A surface of leucines, valine, alanines and tyrosines offers a binder few charges to pair with, so recognition has to come largely from nonpolar shape and from hydrogen bonds to exposed backbone. That was the problem posed by this mostly helical site on an Hpt domain-containing protein from Hyphomicrobiales. Every structure and effect on binding described here is a model's estimate, presumably reasonable but never measured.

The target sequence: MLIHASFGAPELSSRIGDRHLAEEEHMAKNSAPAIPADETAPVDLAHLHRYTLGNAALDKEVLDLFRQTAPGYLDGLRSADESKAWVEAAHALKGSARAIGAWKVGLIAERLERLPGGPAGVEKPGLIEELAAALAVVDRFIAVLPAPD

The starting antibody Fv: VH: DVQLQESGPSLVKPSQTLSLTCSVTGDSIEFDSWSWIRKFPGNRLEYMGYVLFFGLTYYNPSLKSRISITRDTSKNQYYLDLNSVTTEDTATYYCANNYDGYWGQGTLVTVSA VL: DIVLTQSPATLSVTPGNSVSLSCRASQSVINILHWYQQKSHESPRLLIKAASTRESGIPSRFSGSGSGTDFTLSINSVETEDFGMYFCQQSKESPPTFGGGTKLEIK

The two are predicted to dock like this:
Amino acid sequence: MLIHASFGAPELSSRIGDRHLAEEEHMAKNSAPAIPADETAPVDLAHLHRYTLGNAALDKEVLDLFRQTAPGYLDGLRSADESKAWVEAAHALKGSARAIGAWKVGLIAERLERLPGGPAGVEKPGLIEELAAALAVVDRFIAVLPAPD
Amino acid sequence: DVQLQESGPSLVKPSQTLSLTCSVTGDSIEFDSWSWIRKFPGNRLEYMGYVLFFGLTYYNPSLKSRISITRDTSKNQYYLDLNSVTTEDTATYYCANNYDGYWGQGTLVTVSA
Amino acid sequence: DIVLTQSPATLSVTPGNSVSLSCRASQSVINILHWYQQKSHESPRLLIKAASTRESGIPSRFSGSGSGTDFTLSINSVETEDFGMYFCQQSKESPPTFGGGTKLEIK
């Protein structure tokens, strides 16, 4: 039921209509294998492949680096007690999540970056739990991806 | 919004290293894909390579032993070094953000004795 | 490397008429094919991405179609500002490659 996303710079919030459902176009289904655009998946692999300009080995390397670095940004958000450290950790997670196509992580990181009160914000505990859950989903998704050639 | 500007020498001698700078304004380079592309006389375009977050790089195999792309996120700049140039490296060199399709204006580099 | 062959090399047209530019890939690029315009003394400008998605700010007279190995850029009612070079580019596989270009010129 997934529909090819427009490349006209969609933001996650503007594209959450779930899912045309139909799909991927029937021509795409009959072509050589493609990385389907799936903005509801934990990682949008079509976006990632475009980001690496068609380099499957780099797709893997970028995903591995995200898995290595994202926990540190999460820990930084949990422990930050001043605005600069808070914004830097949220900004880094937002940027790296959007680079790989982890749209949900990117949205939560953006909300954290802009959170009223920052590290002292009332909504911090709930958003941190949402972020941790979204990151765990991304981590499991990456862990089961097939290795490139 | 986002603007890219190439800078560097317009004339380089054979066997030297061609070094160019791309200065980016209007957004951070930290997480996007940033490339060097060149256009030869006769309108042929060639992707030279690109740099991603954490400094990951890709180089076109045709250039792999001669090319280096690096960045300095604190200056919001990224760089091209092309070693051991010959007259066949004479081209207009562009920096570009590939995902959004923004290109610099290009800089002509002539390799001549 | 995936070779992109553009035809014709030069296309002469009277403003107001419509044209189609061809790009053929040496192997399938699915829909991961982009179109650029480059006017004299300007940098390339992205027109169409992913075969058919028009970039923001690009006039509706430009449209792209095709998949697999055969792609077309159509320009309906060509305007004088449209003359210049047109390149296709694939990013299905590394290295990304460009076609040789089609020059669109006034008839």
């Amino acid at each position: 039921m997934l529909i090819h996303a427009s490349f006209g710079a969609p933001e996650l919030s503007s594209r959450i209509g779930d899912r045309h459902l139909a799909e991927e176009e029937h021509m795409a289904k009959n072509s050589a294998p493609a990385i389907p655009a799936d903005e509801t998946a934990p990682v949008d692999l079509a976006h990632l492949h475009r980001y690496t300009l068609g380099n499957a080995a780099l797709d893997k390397e970028v995903l591995d680096l995200f898995r290595q670095t994202a926990p540190g940004y999460l820990d930084g958000l949990r422990s930050a007690d001043e605005s600069k450290a808070w914004v830097e950790a949220a900004h880094a997670l937002k940027g790296s999540a959007r680079a790989i196509g982890a749209w949900k992580v990117g949205l939560i990181a953006e909300r954290l970056e802009r959170l009223p009160g920052g590290p002292a914000g009332v909504e911090k505990p709930g958003l941190i739990e949402e972020l941790a859950a979204a990151l765990a989903v991304v981590d499991r998704f990456i862990a089961v991806l097939p290795a490139p050639d | 919004d986002v603007q890219l500007q190439e800078s560097g020498p317009s004339l380089v001698k054979p066997s030297q290293t061609l070094s160019l700078t791309c200065s980016v304004t209007g957004d951070s380079i930290e997480f996007d894909s940033w490339s060097w592309i060149r256009k030869f006389p006769g309108n042929r375009l060639e992707y030279m390579g690109y740099v991603l977050f954490f400094g990951l790089t890709y180089y076109n195999p045709s250039l792999k032993s001669r090319i280096s792309i690096t960045r300095d996120t604190s200056k919001n700049q990224y760089y091209l070094d092309l070693n051991s140039v010959t007259t066949e490296d004479t081209a207009t060199y562009y920096c570009a953000n590939n995902y959004d399709g923004y290109w610099g204006q290009g800089t002509l580099v002539t390799v001549s004795a | 490397d995936i070779v992109l062959t553009q035809s014709p090399a030069t296309l002469s047209v009277t403003p107001g008429n419509s044209v189609s530019l061809s790009c053929r890939a040496s192997q399938s690029v699915i829909n991961i094919l982009h179109w650029y315009q480059q006017k004299s003394h300007e940098s390339p400008r992205l027109l169409i991405k992913a075969a058919s998605t028009r970039e923001s700010g690009i006039p509706s007279r430009f449209s792209g179609s095709g998949s697999g190995t055969d792609f077309t850029l159509s320009i309906n009612s060509v305007e004088t500002e449209d003359f210049g070079m047109y390149f296709c580019q694939q990013s299905k596989e590394s290295p990304p490659t460009f076609g040789g270009g089609t020059k669109l010129e006034i008839k």

Numbering runs sequentially along each chain. Antibody residues are labelled heavy or light, and unlabelled residues belong to the target. The starting design was the first baseline.

## Step 1: heavy L56T

Heavy L56T was predicted to weaken binding greatly. This CDR-H2 leucine had rested against L58, E61, V62 and L65, a largely nonpolar helical face. With threonine, the model found no reliable placement for the antibody, perhaps because a shorter, more polar side chain could not cover that face.

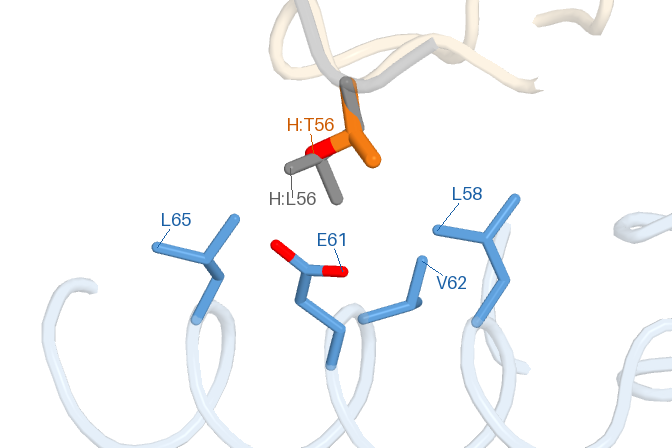
Heavy L56T laid onto the earlier pose beside L58, E61, V62 and L65, with the old side chain gray, the new one orange and target residues blue. Throughout, dashed lines are the polar contacts of just the one model drawn; a bond that most other predictions lack is treated as absent in the text.

## Step 2: light I32F

Computed binding stayed about level with light I32F. The CDR-L1 isoleucine had no consistent partner, whereas phenylalanine reached H49 and R50. The pose shifted, however, separating heavy L52 from L58 and light I30 from A34. Gains and losses may have cancelled, and the baseline stood.

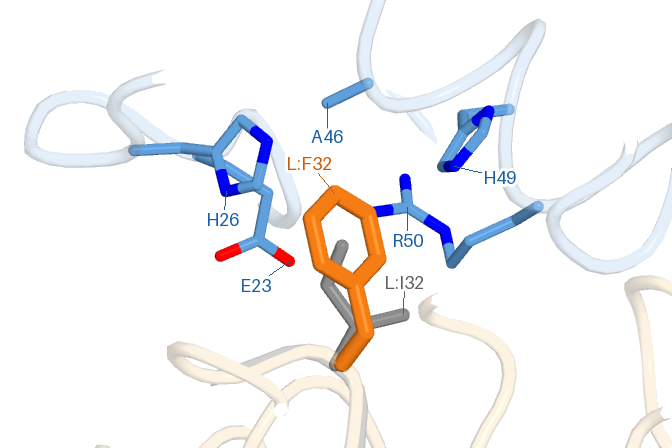
Light I32F near H49 and R50, with the old binder laid onto the new pose.

## Step 3: light K92Y

Light K92Y, in CDR-L3, was predicted to be harmless but no help. A backbone hydrogen bond to H49 gave way to glancing contact with H49 and G54, suggesting that the bond mattered little. Lysine stayed.

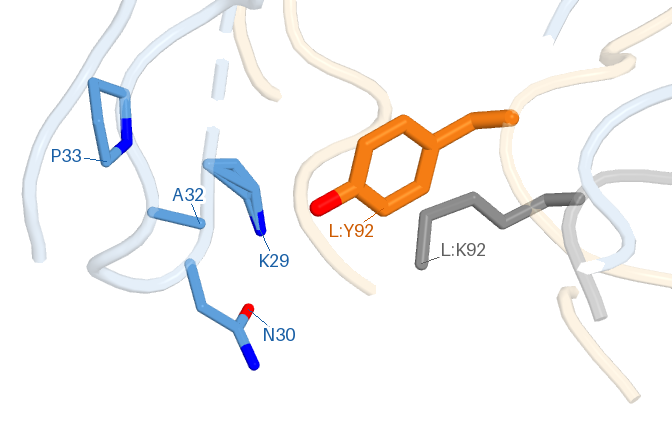
Light K92Y with K29, N30, A32 and P33.

## Step 4: light I30L

The light I30L variant was expected to bind about as well as the baseline and was set aside. Isoleucine in CDR-L1 had touched P33 and A34, while leucine found no steady partner, and heavy L52 slipped off L58. These contacts seemed dispensable.

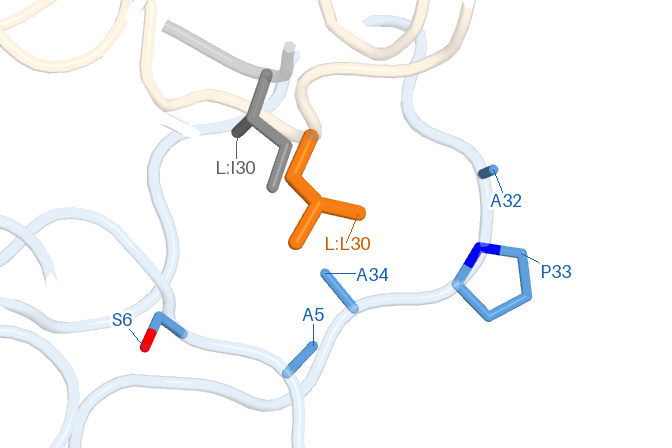
Light I30L near A32, P33 and A34.

## Step 5: heavy Y99Q

Heavy Y99Q was predicted to strengthen binding and entered the baseline. The CDR-H3 tyrosine had leaned on H47 and R50, with a backbone hydrogen bond to the latter; glutamine merely grazed R19 and Y51.

The explanation may lie in the accompanying shift. Heavy F53 reached L65, and light K49 moved away from the like charge of R50, although light I30 lost A34. Shedding a bulky ring plausibly let the rest of the interface settle.

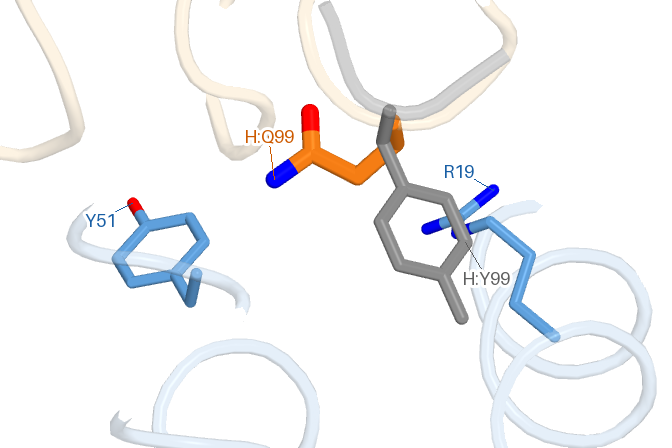
Heavy Y99Q near R19 and Y51, with the old binder laid onto the new pose.

## Step 6: heavy F31L

Computed binding went down sharply with heavy F31L. The CDR-H1 phenylalanine had lain over A92, G95 and S96 while hydrogen bonding through backbone to Y51. Leucine kept only G95 and otherwise met H4, A5 and F7, and heavy F53 lost I100. Small helix residues leave a shallow surface, which probably suited a flat ring better than a branched chain.

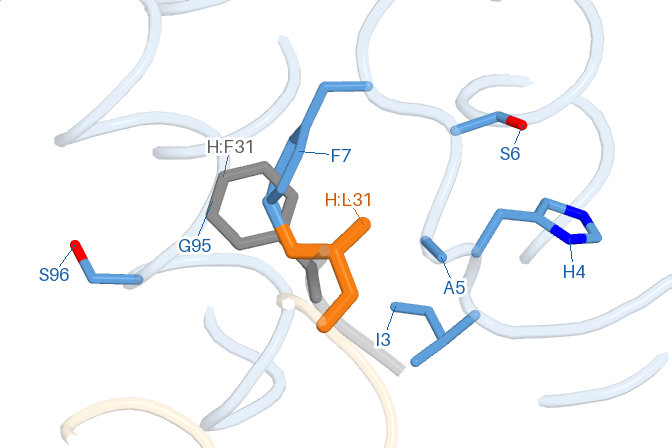
Heavy F31L with H4, A5, F7, G95 and S96.

## Step 7: heavy L56G

With heavy L56G, the antibody was expected to be a much weaker binder. Removing the side chain that covered L58, V62 and L65 left no trustworthy pose. Glycine may also have loosened the loop, but lost nonpolar bulk would explain both this result and the threonine one.

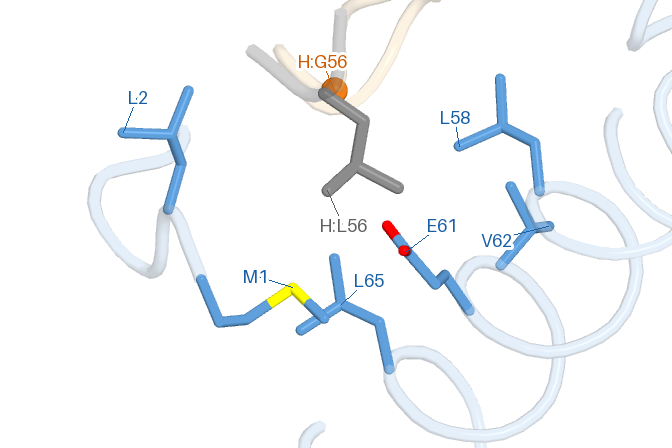
Heavy L56G laid onto the earlier pose near L58, E61, V62 and L65.

## Step 8: heavy D27R

Heavy D27R left computed binding essentially unchanged and was not kept. The CDR-H1 aspartate had formed a salt bridge with R15, whereas arginine made no lasting contact. Light S94 also lost its hydrogen bond to the L53 backbone. Exposed salt bridges often contribute little, because water competes for both charges.

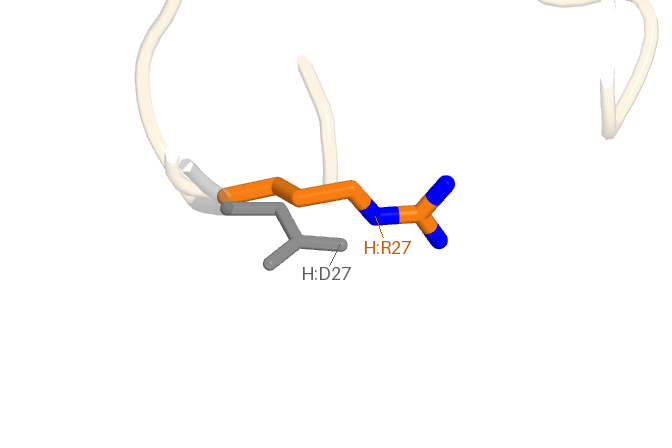
Heavy D27R, with the old binder laid onto the new pose and no target residue close enough to draw.

## Step 9: heavy D27W

Heavy D27W was likewise predicted to be neutral. The R15 salt bridge disappeared again, and the large ring found nothing to settle against. Tolerance of such different side chains suggested a peripheral position, and aspartate remained.

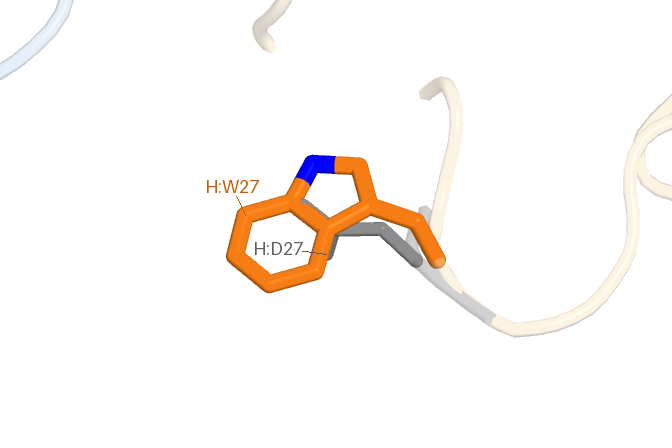
Heavy D27W, with the old binder laid onto the new pose and no target residue within drawing range.

## Step 10: heavy F31W

Computed binding went up with heavy F31W, which joined heavy Y99Q in the baseline. Tryptophan kept the same partners, A92, G95 and S96, and the backbone hydrogen bond to Y51, so the contacts alone did not explain the gain. A broader ring may have covered the shallow patch more fully, consistent with leucine's poor showing.

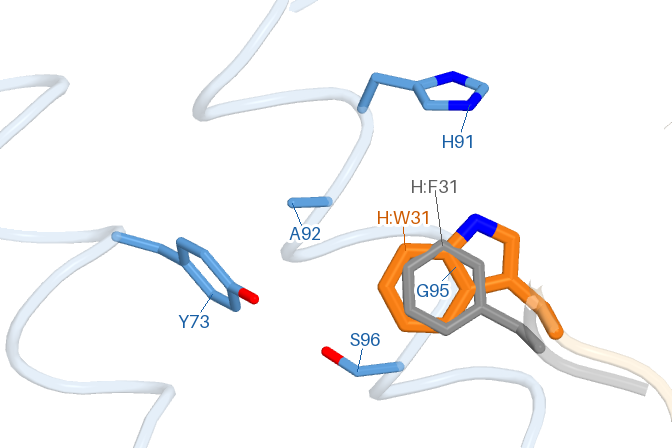
Heavy F31W near Y73, H91, A92, G95 and S96, with the old binder laid onto the new pose.

## Step 11: heavy L52W

Heavy L52W was predicted to be very harmful. The CDR-H2 leucine had touched Y51 and L58; tryptophan added L48, T52, V62 and A99, and heavy Q99 gained a hydrogen bond to Y51. Yet heavy W31 and heavy F53 lost their backbone hydrogen bonds to Y51, and heavy S33 stopped nestling against it. The ring apparently pried apart an arrangement worth more than its new contacts.

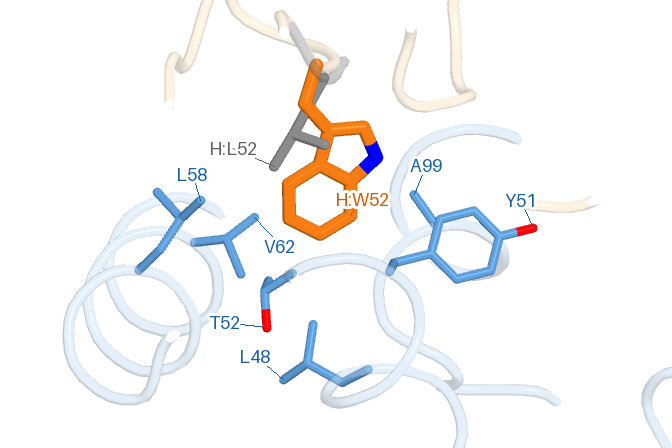
Heavy L52W among L48, Y51, T52, L58, V62 and A99, with the old binder laid onto the new pose.

## Step 12: heavy L56T

Tried on the updated baseline, heavy L56T again sent computed binding far down. Instead of covering L58, E61, V62 and L65, the residue touched and hydrogen bonded to E130 in a different pose altogether. The gains elsewhere evidently could not make up for losing this leucine.

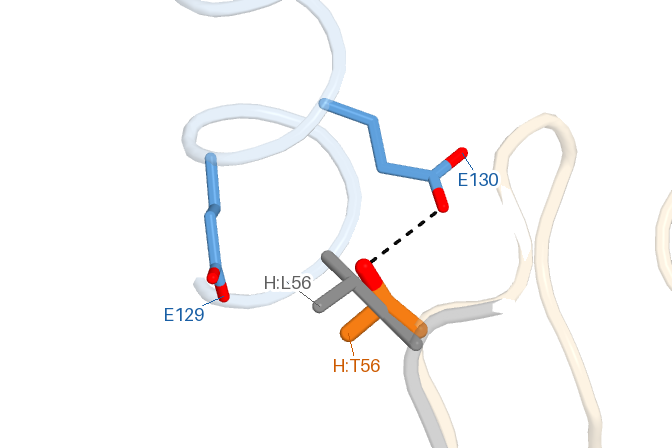
Heavy L56T near E129 and E130, with the old binder laid onto the new pose.

## Step 13: heavy D32E

Heavy D32E made no appreciable difference to predicted binding and was dropped. Both acids only brushed Y51 from CDR-H1, so the extra methylene seemed to offer nothing. Light S94 lost contact with N55 at little apparent cost.

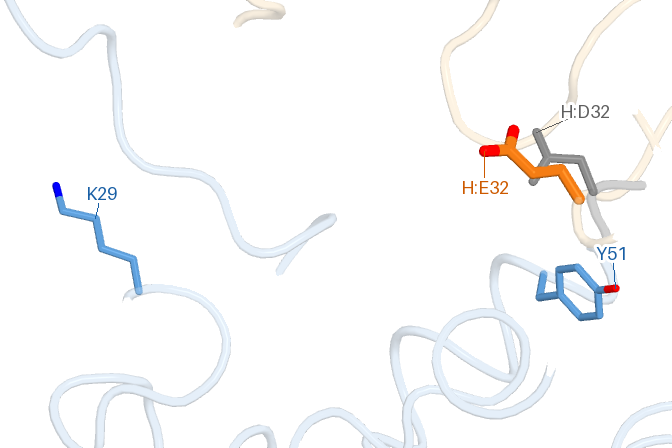
Heavy D32E with K29 and Y51.

## Step 14: light S94A

Light S94A was predicted to be helpful and was kept. By now this CDR-L3 serine simply rested against N55, without its original hydrogen bonds. Alanine preserved that contact, and a shift brought heavy L52 against T52. Removing a hydroxyl with no target partner may have lowered the cost of shedding water.

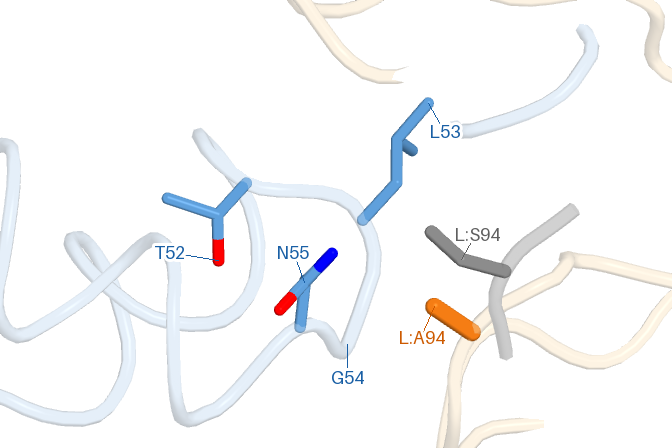
Light S94A beside T52, L53, G54 and N55.

## What this target wants

The best design carried heavy F31W/Y99Q and light S94A. It was expected to be a much stronger binder than the start, with a confidently modelled interface.

Its sequence: VH: DVQLQESGPSLVKPSQTLSLTCSVTGDSIEWDSWSWIRKFPGNRLEYMGYVLFFGLTYYNPSLKSRISITRDTSKNQYYLDLNSVTTEDTATYYCANNQDGYWGQGTLVTVSA VL: DIVLTQSPATLSVTPGNSVSLSCRASQSVINILHWYQQKSHESPRLLIKAASTRESGIPSRFSGSGSGTDFTLSINSVETEDFGMYFCQQSKEAPPTFGGGTKLEIK

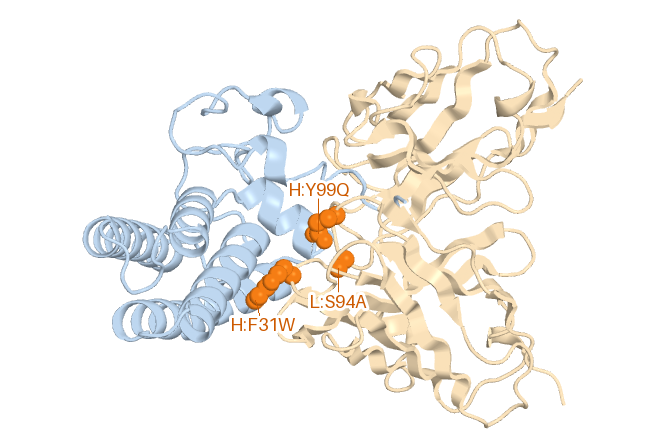
The final complex, with the target pale blue, the binder pale orange and side chains that differ from the start as orange spheres.

The predictions favored a broad aromatic at heavy 31 over A92, G95 and S96, leucine at heavy 56 against V62 and L65, and a moderately sized nonpolar residue at heavy 52 that left the hydrogen bonds to Y51 intact. Glutamine was preferred to tyrosine at heavy 99, and alanine to serine at light 94.

Other modelled contacts were never tested by substitution. Heavy F53 and F54 covered the nonpolar helical surface, while heavy Y47, Y50 and N98 and light S91 and P96 surrounded L53. Heavy S33, heavy Y50 and light S91 hydrogen bonded to the backbone of Y51, T52 and G54, respectively.

The predictions argued against shrinking heavy 56, giving up the ring at heavy 31, or crowding heavy 52. They showed little reward for the changes tried at heavy 27 and 32 or light 30, 32 and 92.